The target is the PqqD family peptide modification chaperone from Brachyspira.

Target sequence: MDKKNDNILDNFLKEKDEHNFVLYVPEIIHTNWKINEKGRVLLILETNNPITKISAWLLKKKINKDIEFDELSTSAWLSIDGERCIFEIARLQKAKTDDSFKDALIRLIQFMHYIANRRWIKYKKVKSKEEVDISKL

Starting minibinder: SELVEELMAILRDMQRTFREEAERSGGGDSADVRAFRAQVRFFARLVREVAREEAEEEEEESDQ

Every structure and binding effect described here is computed rather than measured.

Consider R45L+E49Y. Relative to the starting design, predicted affinity is about the same. The binder gives up two salt bridges, from R45 to target E15 and from E49 to target K102. L45 makes little contact, but Y49 lies against target K4, N7 and K102, which may offset the loss. The starting sequence remains the working design.

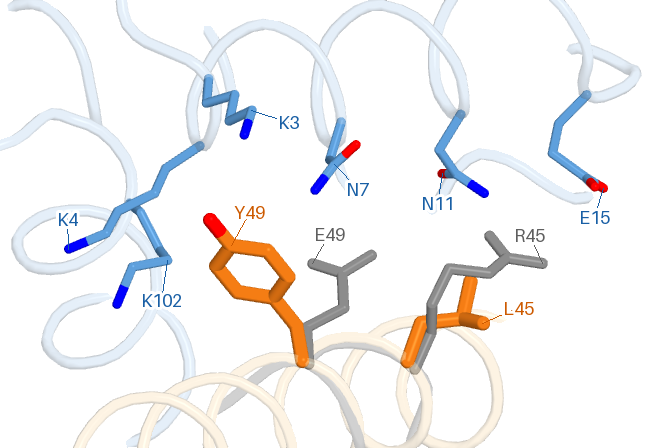
R45L+E49Y, with old side chains in gray, new ones in orange and target residues, including K4, N7, N11, E15 and K102, in blue. Only one of the repeated predictions is pictured each time, with dashes for its possible hydrogen bonds; the text follows the consensus of the predictions, so the two can differ.

The variant containing L7Q+F42K is predicted to bind far more loosely. Binder L7 only grazes target Q110, whereas F42 sits in a hydrophobic patch formed by target F21, V22, L105 and I109. The variant cannot be placed reliably on the target, so its contacts are unknown, but burying a charged lysine in that patch is the likelier problem. Neither substitution is kept.

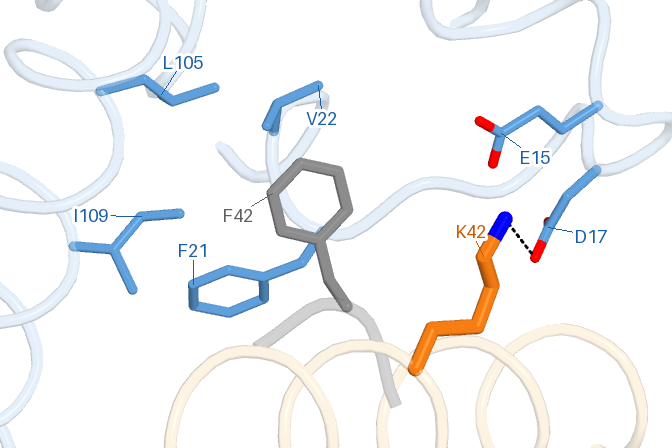
F42K with target F21, V22, L105 and I109.

Engineered into the working design, E6N+D32M tightens predicted binding. Binder position 6 has no lasting contact with the target before or after. At position 32, aspartate touches target K122 and hydrogen bonds to the backbone of Y123; methionine loses that bond but rests against both residues. Its longer reach may suit this strand of the target, although binder A31 slips away from target K124. Both substitutions are carried forward.

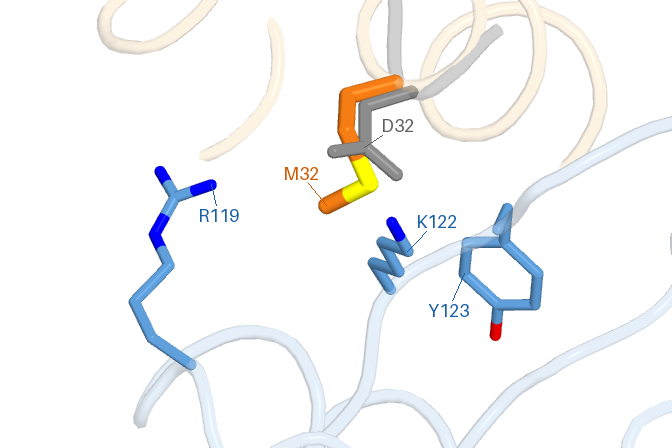
D32M beside target R119, K122 and Y123.

Consider T17A+A31V. Modelled affinity rises. Binder A31 only skims target Y24, Y123 and K124, and the larger valine settles against all three, plausibly filling spare room beside the tyrosine rings. Meanwhile, A17 loses most of threonine's contact with target H113, and binder R16 gains a hydrogen bond to target N117. Either region could contribute, and the pair joins the working design.

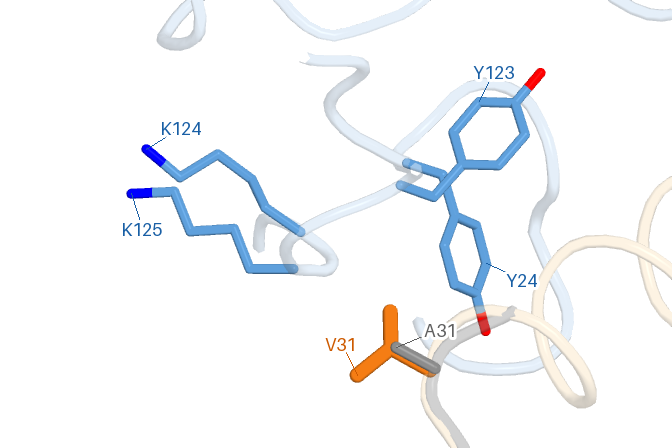
A31V with target Y24, Y123, K124 and K125.

The sequence containing Q39K+F42V binds far more loosely in the prediction. Binder Q39 and F42 both lean on target F21 in the working design, and no dependable bound arrangement emerges once they change. Valine may be too short to reach into the hydrophobic patch, while lysine brings a charge to its edge. The variant is dropped.

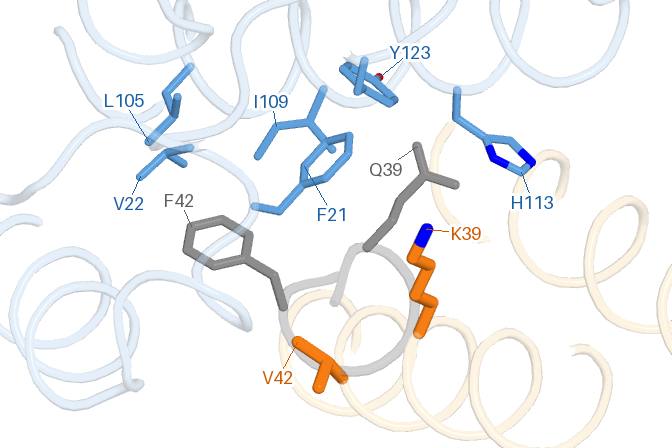
Q39K+F42V with target F21, V22, L105, I109 and H113.

Built into the working design, M14I+E53Q weakens predicted binding. Binder I14 still contacts target H113, as methionine does. The neutral Q53, however, loses glutamate's salt bridge to target K102 and its contact with K4, and binder F42 parts from target F21. Removing an acid beside two lysines is a plausible cost, though the branched isoleucine could also shift the fit. Neither is retained.

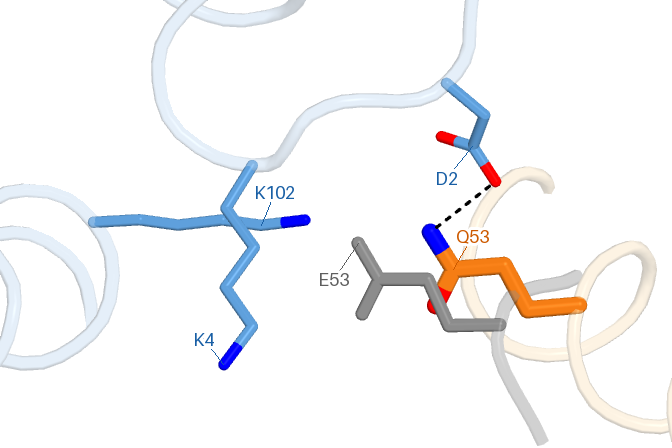
E53Q near target D2, K4 and K102.

Consider A35F+F42R. Expected affinity falls sharply, and the modelled complex is too uncertain to reveal new contacts. Binder A35 normally tucks against target Y24 and Y123, where a phenyl ring may not fit. Arginine at 42 would also carry a charge into the hydrophobic patch. Either could be enough, and the working design stands.

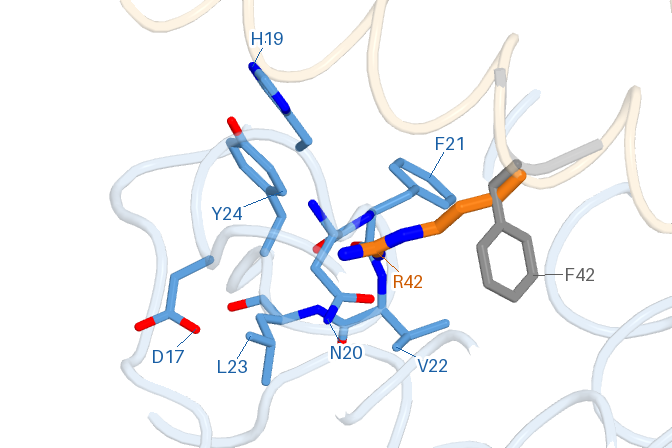
F42R, with the variant laid onto the earlier design's pose, near target N20, F21, V22 and Y24.

The variant containing M32E+A38V is predicted to bind about as tightly as the working design. Binder E32 keeps contact with target K122 and restores the hydrogen bond to the Y123 backbone. V38 adds target Y24 to alanine's contacts with H19 and F21. Elsewhere, binder V31, F36 and R45 lose touch with target K124, Y123 and N11, respectively, so gains and losses may cancel. The pair is not adopted.

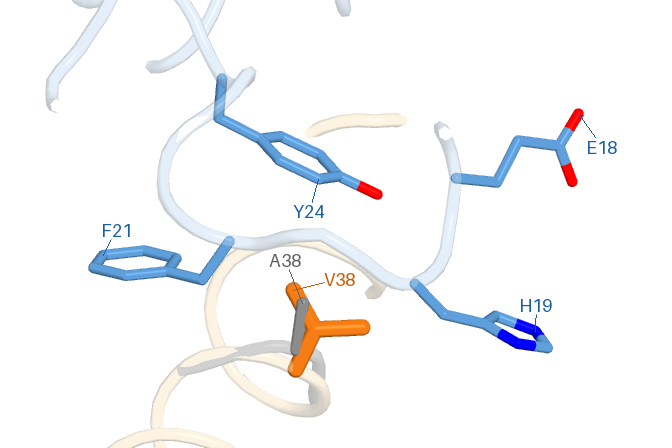
A38V beside target E18, H19, F21 and Y24.

Introduced into the working design, A35G+A38I loosens computed binding. Without alanine's methyl group, binder position 35 hardly reaches target Y24 and Y123, and glycine also tends to destabilize a helix. I38 gains target Y24, but other contacts rearrange: binder Q39 picks up target H113, for example, while R16 and V31 let go of target N117 and K124. Both substitutions are discarded.

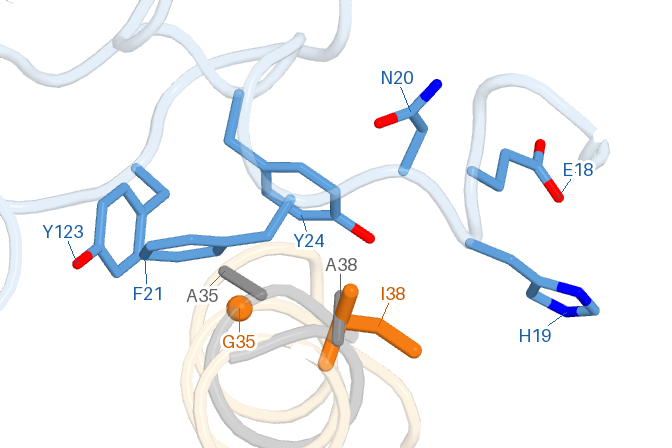
A35G+A38I with target H19, F21, Y24 and Y123.

Consider D13G+A35G. Predicted affinity is much lower. Binder G35 again withdraws from the two target tyrosines, and G13 cannot make aspartate's hydrogen bond to target H113. The bond from binder R16 to target N117 also disappears. With a new glycine in each helix, the binder may pay for extra flexibility as well as lost contacts. The working design is unchanged.

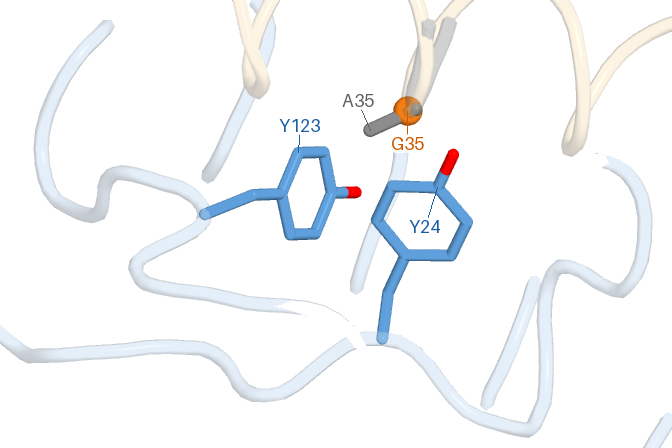
A35G with target Y24 and Y123.

The sequence containing R16Y+F42E is expected to bind far more weakly. It replaces both the arginine that hydrogen bonds to target N117 and the phenylalanine in the hydrophobic patch. No trustworthy placement is found, so the explanation rests on chemistry: pulling glutamate out of water to face target V22, L105 and I109 should be costly. This variant is set aside.

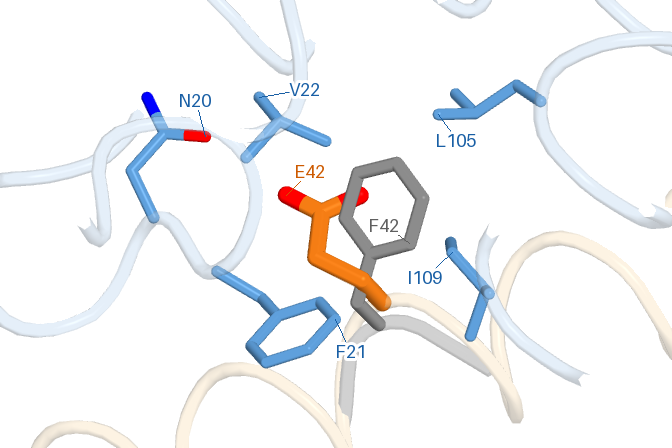
F42E, with the variant laid onto the earlier design's pose, beside target F21, V22, L105 and I109.

Engineered into the working design, R16I+A35I greatly loosens predicted binding. Binder I16 loses the hydrogen bond to target N117. I35 keeps target Y24 and Y123 and even adds F21, but binder V31, one helical turn away, comes off Y24, Y123 and K124. The bulkier residue may act as a wedge, gaining contact locally while lifting its neighbor away. Neither substitution is kept.

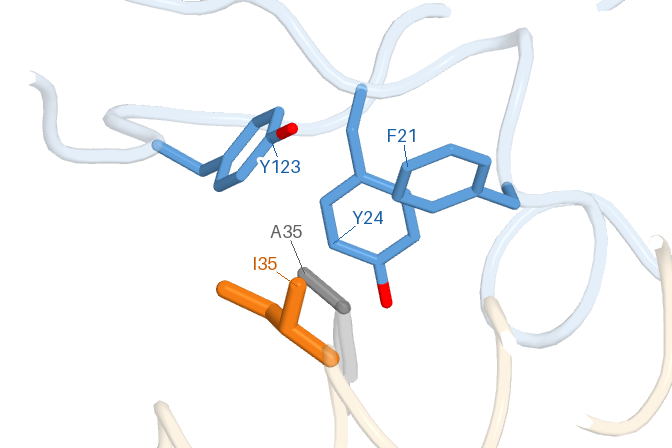
A35I among target F21, Y24 and Y123.

Consider L3R+F42L. Computed affinity goes up. Binder L3 has no stable partner on the target, whereas R3 forms a salt bridge with target D103. L42 retains target F21 and I109 but gives up V22 and L105. Binder M14 and Q39 now reach target I109, and Q39 also meets H113, suggesting that a somewhat smaller hydrophobic residue lets the helices settle closer. The two effects are not separated, and both substitutions enter the working design.

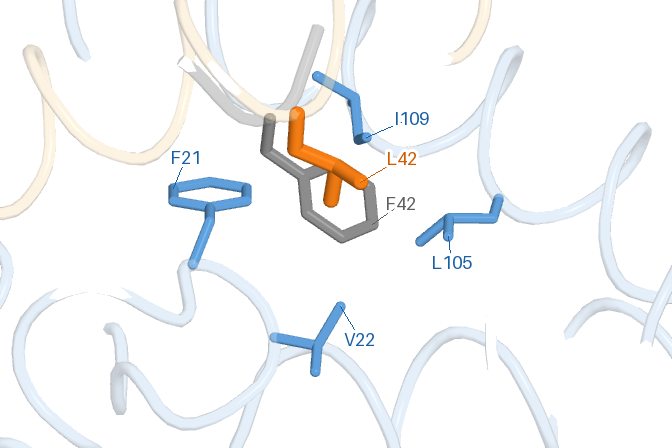
F42L with target F21, V22, L105 and I109.

The variant containing R3Y+A38S binds with roughly unchanged predicted strength. Binder Y3 loses the salt bridge to target D103 and only brushes I106. S38 keeps alanine's contact with target F21 and adds H19, while binder Q39 leaves target H113. The salt bridge thus seems dispensable, unless serine makes up for it. The working design keeps R3 and A38.

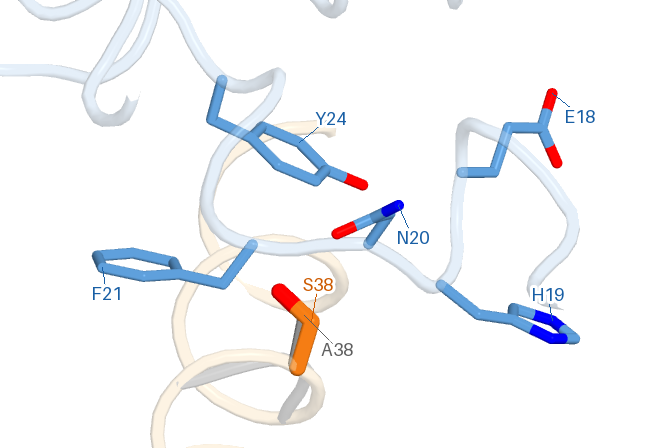
A38S near target H19, F21 and Y24.

Placed in the working design, R16K+F43N weakens modelled binding. Binder R16 now only grazes target N117, so lysine has little contact to lose. F43, by contrast, lies against target I109 and Q110, and the small, polar asparagine keeps just a faint touch on I109. Binder Q39 and L46 also lose target I109 and L105, respectively. Lost hydrophobic packing is the likelier cause, and the variant is dropped.

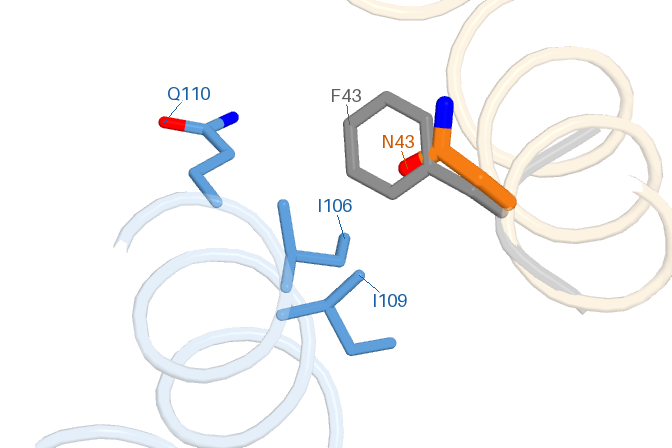
F43N beside target I106, I109 and Q110.

Consider D13S+L42Y. Predicted affinity hardly moves. Binder S13 preserves the hydrogen bond to target H113, suggesting that this site does not need a charge. Y42 spans target F21, V22, L105 and I109, much like the original phenylalanine, while binder Q39 loses target I109 and H113. Wider coverage at one position may be balanced by less at another. The pair is not carried forward.

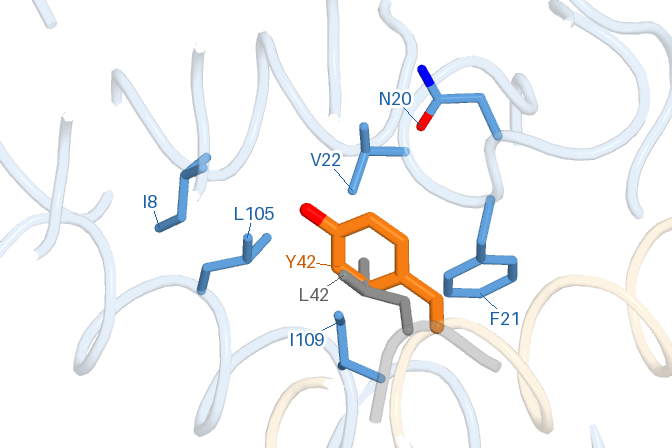
L42Y with target I8, F21, V22, L105 and I109.

The sequence containing M32E+E49A is predicted to bind about as tightly as the working design. Binder E32 contacts target K122 and Y123, as methionine does, and adds a hydrogen bond to the Y123 backbone. Length may therefore matter more than hydrophobicity here. A49 loses its salt bridge to target K102, though binder E53 still pairs with that lysine. The working design stays as it is.

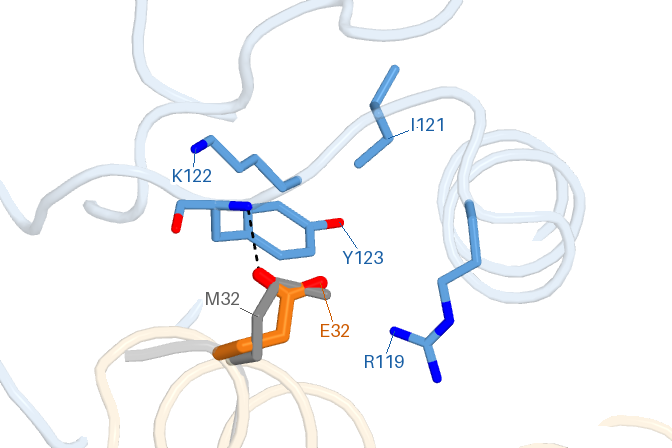
M32E with target R119, I121, K122 and Y123.

The best design overall carries L3R+E6N+T17A+A31V+D32M+F42L. It is predicted to bind far better than the starting design, and its interface is modelled with confidence.

Final sequence: SERVENLMAILRDMQRAFREEAERSGGGDSVMVRAFRAQVRLFARLVREVAREEAEEEEEESDQ

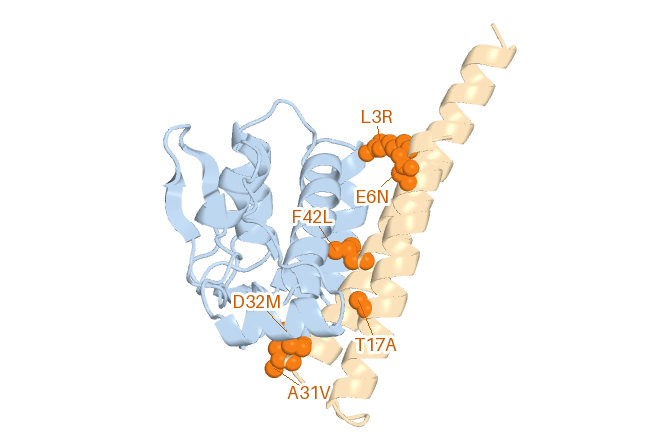
The whole final complex, with the target in pale blue, the binder in pale orange and side chains that differ from the start as orange spheres.

Because substitutions come in pairs, lessons about single positions are inferences. The predictions favor a hydrophobic center on the binder's second helix, with L42, F43 and L46 covering target F21, L105, I106 and I109. Position 42 suits a sizeable uncharged side chain: leucine appears in the best design, and phenylalanine and tyrosine also fit. Beside target Y24 and Y123, the favored arrangement is valine at binder position 31, a long side chain such as methionine or glutamate at 32, and alanine at 35.

Around that center, the predictions favor a hydrogen bond partner for target H113 at binder position 13 and an acid facing target K102 at 53. Binder positions 3, 38, 45 and 49 appear more forgiving. The choices to avoid, as far as the predictions go, are a charge or a short side chain at 42, a small polar residue at 43, extra bulk at 35, and glycine within the contacting helices.